# Designing a minibinder against a Burkholderiales helix-turn-helix protein

The target is a helix-turn-helix protein from Burkholderiales.

Target sequence: MTDSASRRPTLLQSAPDLGPVVRERRKSQSLRIDDAAGLLGVSVDLMSRLENGQGSVRLDKALAVLDGLGLTLMVLPKEHPWAREAASSSGSGSSGSPTVPPAVPKP

Starting minibinder: SEEEERERLHREITRLRDEAEALARRGELDSPEGRRKQRQIAEKFLRLYELSGIPFDDLLDDKTDGSPASEAVAAGVAAAAAEVLRERQ

Computed backbone of the complex, before any changes:
Amino acid sequence: MTDSASRRPTLLQSAPDLGPVVRERRKSQSLRIDDAAGLLGVSVDLMSRLENGQGSVRLDKALAVLDGLGLTLMVLPKEHPWAREAASSSGSGSSGSPTVPPAVPKP
Amino acid sequence: SEEEERERLHREITRLRDEAEALARRGELDSPEGRRKQRQIAEKFLRLYELSGIPFDDLLDDKTDGSPASEAVAAGVAAAAAEVLRERQ
Repeated sequence: MTDSASRRPTLLQSAPDLGPVVRERRKSQSLRIDDAAGLLGVSVDLMSRLENGQGSVRLDKALAVLDGLGLTLMVLPKEHPWAREAASSSGSGSSGSPTVPPAVPKP
Repeated sequence: SEEEERERLHREITRLRDEAEALARRGELDSPEGRRKQRQIAEKFLRLYELSGIPFDDLLDDKTDGSPASEAVAAGVAAAAAEVLRERQ
């Protein structure tokens, strides 16, 4: 069945939270980390540290990786409806209202 | 620097894995050449683990694309690493 979880935004609460998102996106494309680094024009070490939450990665490099993997980063006030729904879904897993708008830009 | 050493290890591992995967596609991964390459790769992954602190299994999995050849090499490298660690004891 279609994986509707891939269409919902992921709430990032700390810097390491980005790593699994990048790794899962890369792996969904059947890319070795070396191949992804080559396609994105970044070092393999950078990709490895980003995905595994080790060391620091410059924000401009992290954003370039996200863009090249087809991911978008959104910054929202915590009071924004989408931010509140994302926090609710990730925190409890409770059945949320089906009214979460399909206008979220991810396919 | 440590960053330069990690990047060198990544490049060397990539080259050796590509060679080992070619051997696997020919059914030659268990040959003397194949076993030697698996051990070389294992030693480099262990060094990368020492430098990065990233778990060995995650480092290994990150370089696998899911193909049969890639999975065979990963399994062989894991076994070789266990042997290397036992010998260092």

All structures and effects described here come from a structural model, so they are likely but unverified predictions.

## D62Y

Binder D62, in helix 3, forms salt bridges with target R23 and R26. It also hydrogen bonds to N52, sits near E51, and rests against I33, with which it shares a backbone hydrogen bond. With tyrosine here, predicted binding is much weaker, and the model cannot place the binder reliably. The ring is probably too bulky for this enclosed, polar site. The starting design remains the parent.

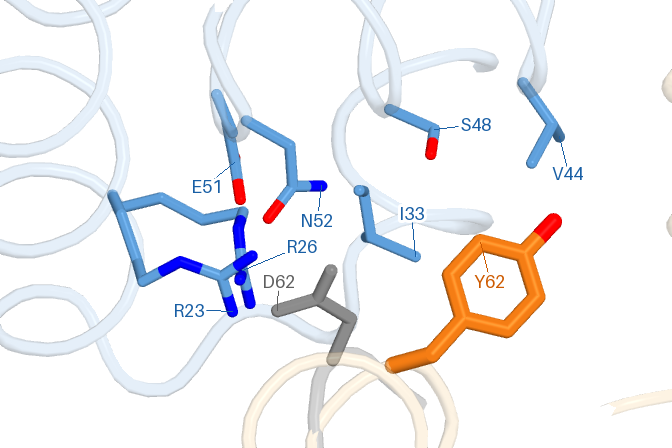
D62Y among target R23, R26, I33 and N52, with the old side chain in gray, the new one in orange and target residues in blue. The close-ups each come from a single predicted structure, whose polar contacts are dashed; the text counts only contacts that most of the models share.

## L59I

Binder L59, also in helix 3, only grazes target S48. Isoleucine brings a large predicted loss and leaves no dependable docking. So light a contact does not explain this, though a side chain branched next to the backbone may disturb the binder's own helix or packing.

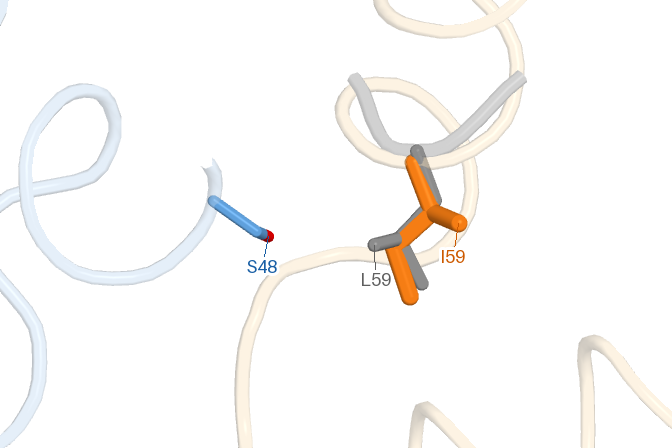
L59I beside target S48.

## S52Q

In helix 2, binder S52 makes marginal contact with target Q54. Predicted affinity is far lower with glutamine, and the binding mode becomes uncertain. There is little contact to lose, so I suspect the longer side chain does not fit.

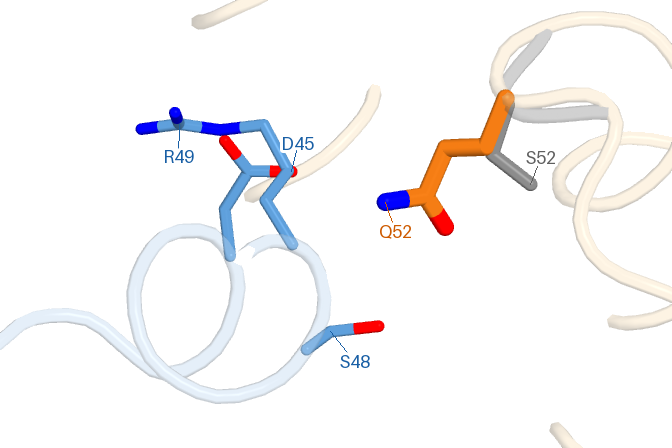
S52Q, superposed on the parent's pose, with target D45, S48 and R49.

## S52F

The same binder serine, at the edge of target Q54, now becomes phenylalanine. This is predicted to impair binding severely, with no convincing complex. Since a polar and an aromatic replacement fare alike, size is the likelier problem.

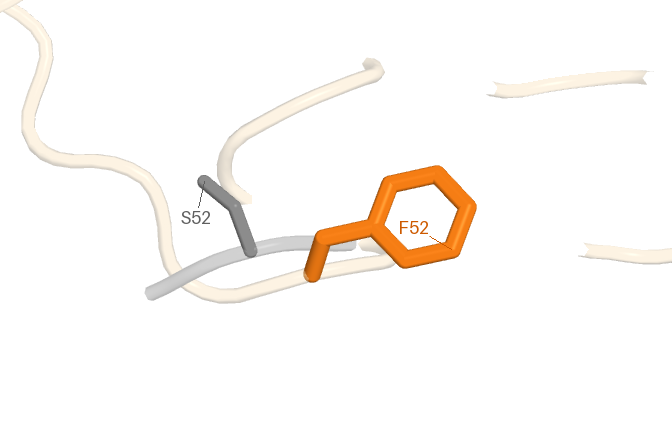
S52F superposed on the parent's pose, with no target residue near enough to draw.

## D62E

Glutamate lengthens the binder side chain that pairs with target R23 and R26 while keeping its charge. Predicted affinity is about the same, and the parent stays. E62 loses both salt bridges, retains its contacts with target I33 and N52, and gains packing and a hydrogen bond with S48. The exchange appears roughly even.

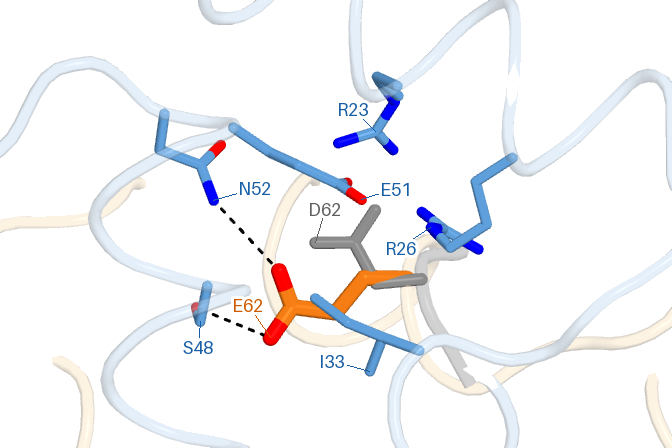
D62E with target R23, R26, I33, S48, E51 and N52.

## E7R

Binder E7, in helix 1, lies against target S43 and hydrogen bonds to the backbone of V44 and D45. Arginine gives a large predicted loss, and the model finds no trustworthy pose. A carboxylate can accept hydrogen bonds from backbone amides and arginine cannot, which may outweigh any attraction to D45.

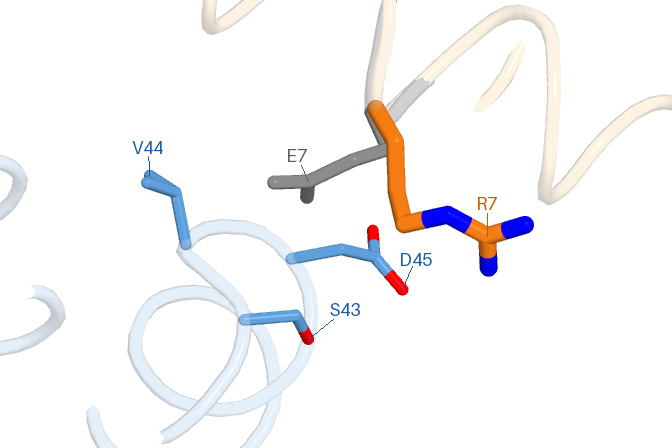
E7R, superposed on the parent's pose, with target S43, V44 and D45.

## E7Q, D18I and E21P

These substitutions all fall in binder helix 1, where E7 bonds to the backbone of target V44 and D45, D18 forms a salt bridge with R32, and E21 just reaches R32. Predicted binding is much weaker, with no settled placement. Removing the acids could be responsible, as could a helix-breaking proline, and this variant cannot separate them.

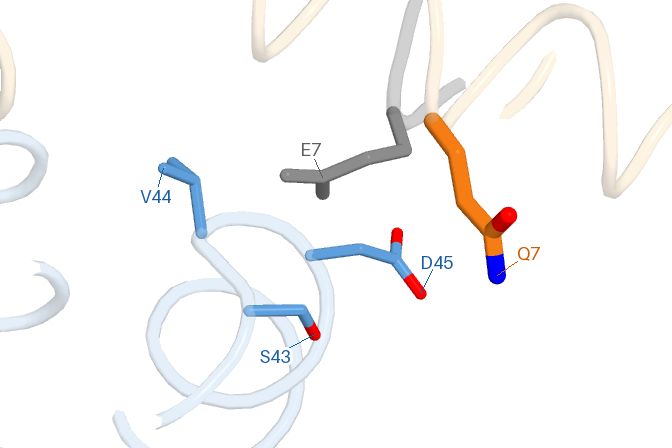
E7Q, superposed on the parent's pose, near target S43, V44 and D45.

## T14I

Binder T14, in helix 1, touches target D34 and hydrogen bonds to it. Isoleucine is predicted to improve binding, and this variant becomes the parent.

I14 gives up the hydrogen bond but packs against both D34 and V44. Binder E7 and R11 also settle against target V44, and binder I54 against target R49. Better cover for the hydrophobic valine probably accounts for the gain, which comes even though binder D62 loses its R26 salt bridge and its backbone bond to I33.

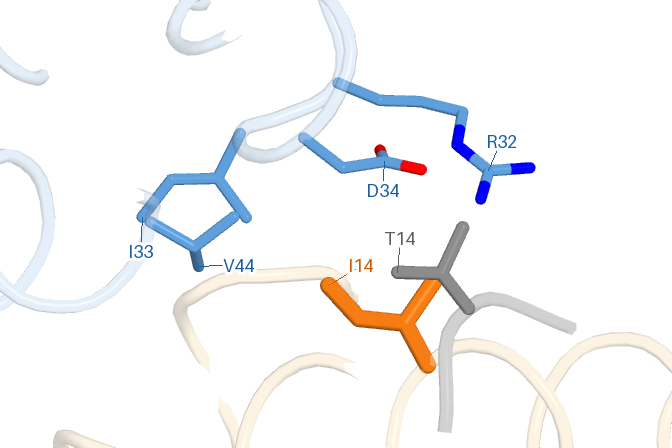
T14I with target R32, I33, D34 and V44.

## D18E, I54N and D61E

In the new parent, binder D18 pairs with target R32, and the loop residue I54 lies against target R49, N52 and Q54. Binder D61 forms salt bridges with target R23 and K27, plus a backbone hydrogen bond with K27. Changing all three lowers predicted affinity sharply and leaves the pose unresolved. I54N is the largest chemical change, but the longer acids may also be at fault.

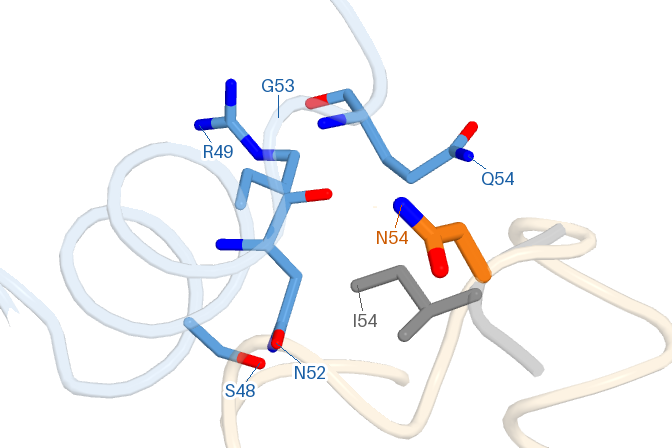
I54N, superposed on the parent's pose, with target S48, R49, N52, G53 and Q54.

## K63Y

Binder K63, in helix 3, began in a salt bridge with target D34, but in this parent it sits close to the similarly charged R32. Predicted affinity is higher with tyrosine, which is carried forward alongside T14I.

Y63 packs against target I33 and D34. Binder R17 now leans on target R32, while binder E7 loses its contacts with S43 and V44. The benefit could come from the ring's packing or from removing a positive charge beside R32.

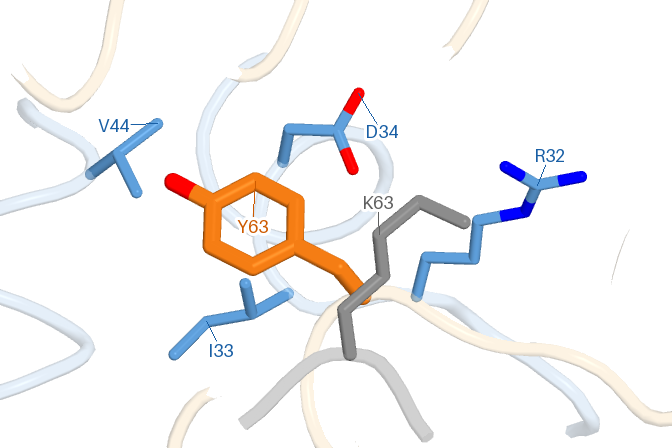
K63Y with target R32, I33, D34 and V44.

## R6I, E21L and D58P

Each of these binder residues makes a salt bridge: R6 with target D45, E21 with R32, and D58 with R23. R6 also lies near target R49, and D58 has a backbone hydrogen bond with R23. The combination produces a large predicted loss and no credible complex. It removes those charge pairs and puts proline in helix 3, so no single substitution can be blamed.

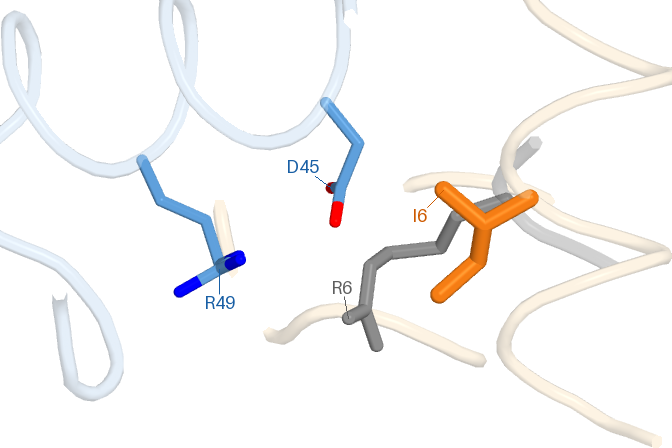
R6I near target D45 and R49.

## D65N

Binder D65, in the loop after helix 3, lies against target R32 and forms a salt bridge with it. Asparagine leaves predicted binding essentially unchanged and is not adopted. N65 keeps the packing without the salt bridge, which suggests that the charge adds little here.

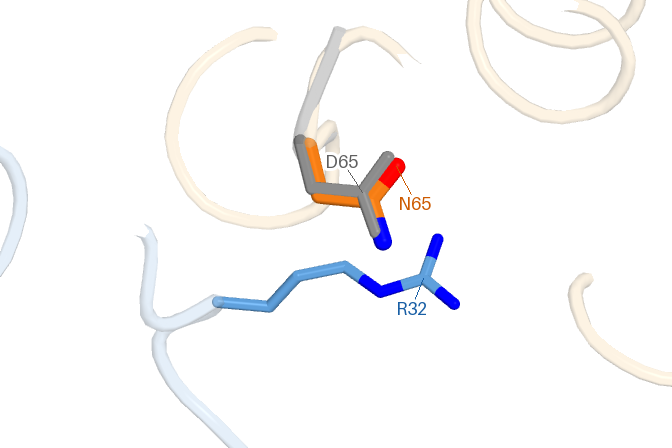
D65N beside target R32.

## E21H

This variant changes only binder E21, which also pairs with target R32. Predicted binding is weaker. H21 scarcely reaches the arginine, and binder R17 no longer packs against it. Unlike the acid at position 65, this one appears to matter, perhaps by holding R32 in place.

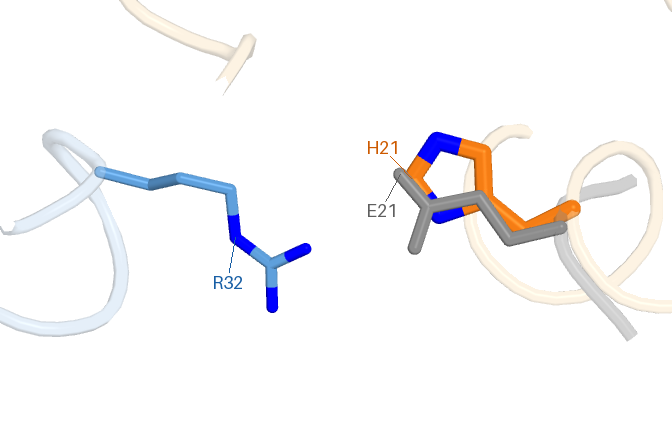
E21H beside target R32.

## Y63T

Threonine replaces the binder ring that rests on target I33 and D34. There is no appreciable change in predicted affinity, and the parent keeps Y63. T63 loses that packing but makes a backbone hydrogen bond with target R32. Binder D62 gains a hydrogen bond to N52, while D58 loses its backbone bond with R23. As a small neutral residue does about as well, much of the K63Y gain may have come from removing the lysine.

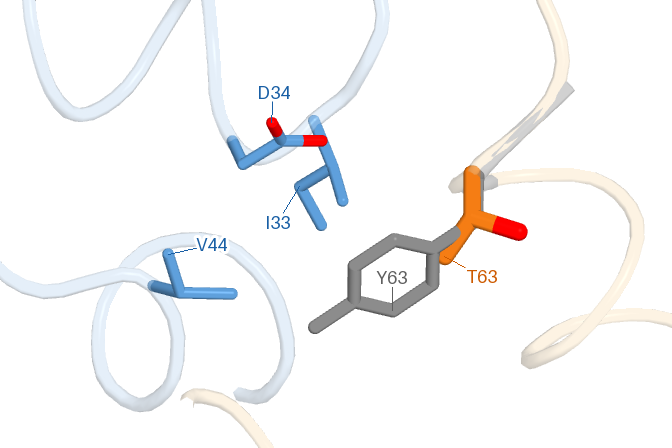
Y63T with target I33, D34 and V44.

## D58Q

Binder D58 holds target R23 through a salt bridge and a backbone hydrogen bond. With glutamine, predicted binding stays level, so the parent stands. Q58 packs against R23 and hydrogen bonds to target N52, which apparently compensates for the lost charge pair.

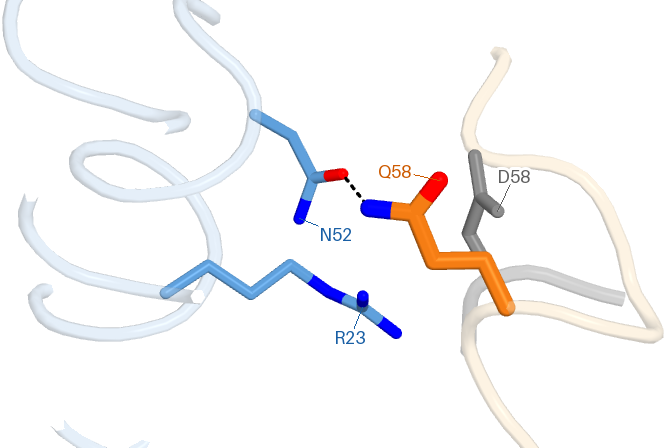
D58Q with target R23 and N52.

## E7D, L59Y and Y63D

In this parent, binder E7 lies against the similarly charged target D45, L59 brushes S48, and Y63 covers I33 and D34. Together the substitutions are predicted to impair binding.

D7 remains near D45 without packing on it, and Y59 still only brushes S48. D63 makes a backbone hydrogen bond with target R32 but brings a negative charge close to D34. Binder S70 gains a hydrogen bond to R32, while D58 and D61 each lose an interaction with R23. Repulsion from D34 is a plausible contributor, though it is not isolated.

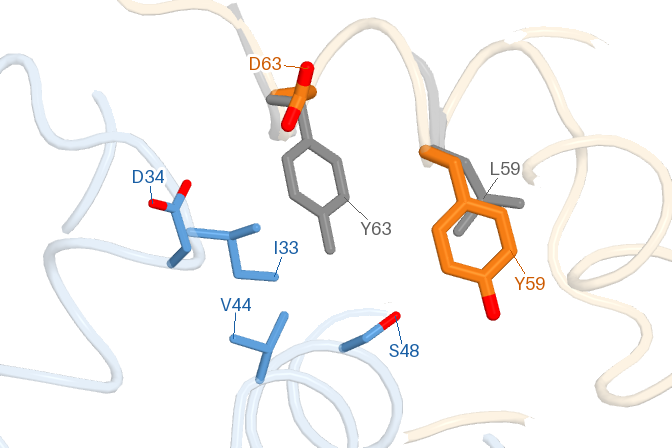
Y63D and L59Y with target I33, D34, V44 and S48.

## D62S

Binder D62 again has its salt bridges to target R23 and R26 and its backbone bond to I33 in this parent. Serine makes little difference to predicted affinity and is not retained. S62 keeps the backbone bond and the packing on I33, but loses the salt bridges. It also removes a negative charge beside target E51, which may offset that loss.

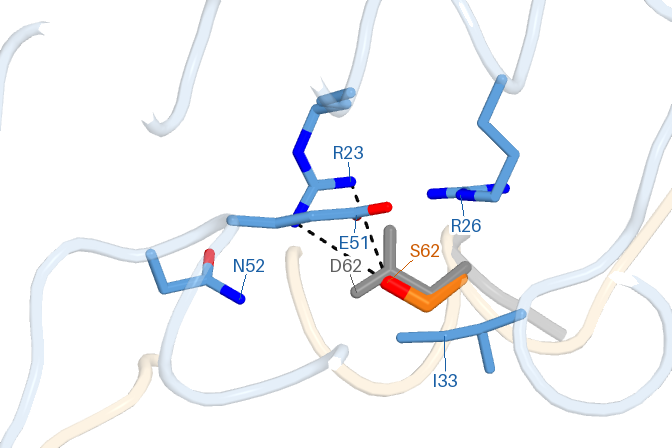
D62S with target R23, R26, I33, E51 and N52.

## I41L, S52T and D65M

Binder I41, in helix 2, has no persistent target contact, S52 just reaches target Q54, and D65 packs and pairs with R32. The three substitutions give a predicted gain, and all pass into the new parent.

L41 stays clear of the target, and T52 makes a backbone hydrogen bond with Q54. M65 lies across target K27, S30 and R32 and has a backbone hydrogen bond with R32, as binder S70 gains a hydrogen bond to the same arginine. Methionine suits the aliphatic stems of lysine and arginine, so it is an attractive explanation, but the credit belongs to the set.

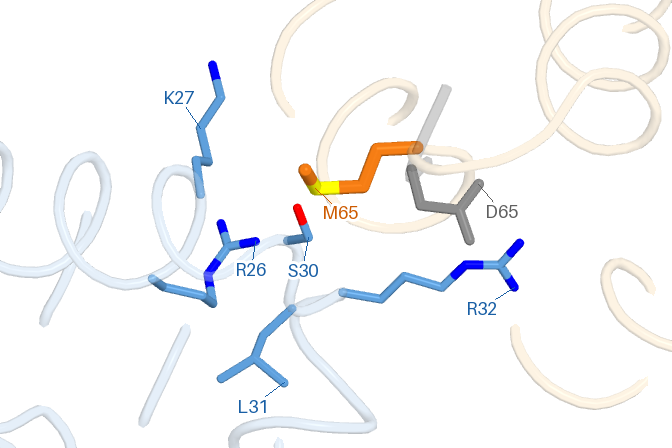
D65M with target R26, K27, S30, L31 and R32.

## D62E with T52 and M65 in place

Glutamate again replaces binder D62, which pairs with target R23 and R26 and bonds to the backbone of I33. Predicted affinity is lower, and the parent keeps its aspartate.

E62 retains the R23 and I33 contacts and hydrogen bonds to target S48 and N52, but loses R26. Binder T52 loses its bond with Q54 and D58 its packing on R23, although H10 gains a hydrogen bond to D45 and D18 a salt bridge with R32. The longer side chain may shift the binder enough to disturb contacts in this parent, making a previously neutral substitution costly.

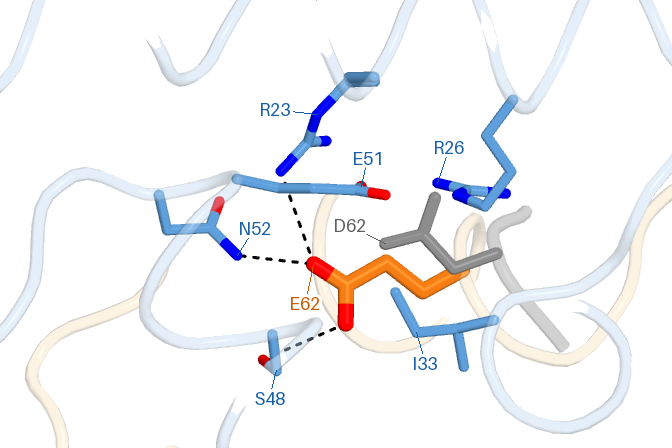
D62E with target R23, R26, I33, S48, E51 and N52.

## What the predictions favor

The best design carries T14I, I41L, S52T, K63Y and D65M. Its modelled interface is confident, and its predicted binding is much stronger than that of the starting design.

Final sequence: SEEEERERLHREIIRLRDEAEALARRGELDSPEGRRKQRQLAEKFLRLYELTGIPFDDLLDDYTMGSPASEAVAAGVAAAAAEVLRERQ

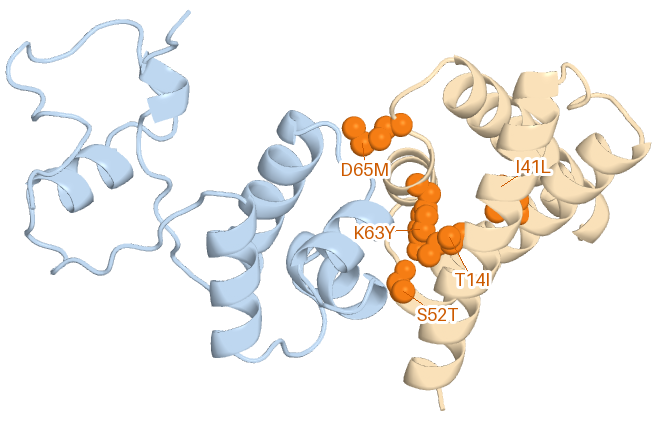
The final complex, with the target in pale blue, the binder in pale orange and the substituted side chains as orange spheres.

Binder helix 1 covers target D34, V44 and D45. The predictions favor hydrophobic isoleucine at position 14 and an acid at 21, facing target R32. R6 and H10 stay against target D45, although neither is tested alone.

Binder helix 3 presents D58, D61 and D62 to the basic patch of target R23, R26 and K27. Not every charge is needed, since glutamine at 58 and serine at 62 are each tolerated. Position 62 suits a short side chain that lies against target I33, with glutamate neutral at best. Position 63 does best uncharged, as tyrosine or threonine.

In the binder's loops, I54 packs against target N52 and Q54, and methionine at 65 spreads over K27, S30 and R32, though its benefit is seen only together with I41L and S52T. Position 52 appears to need a small residue such as serine or threonine.

The predictions argue against bulk at binder positions 52 and 62, isoleucine at 59, arginine at 7, and lysine at 63 beside target R32. Helical prolines and the removal of several charges at once also accompany large predicted losses, but those effects are never separated.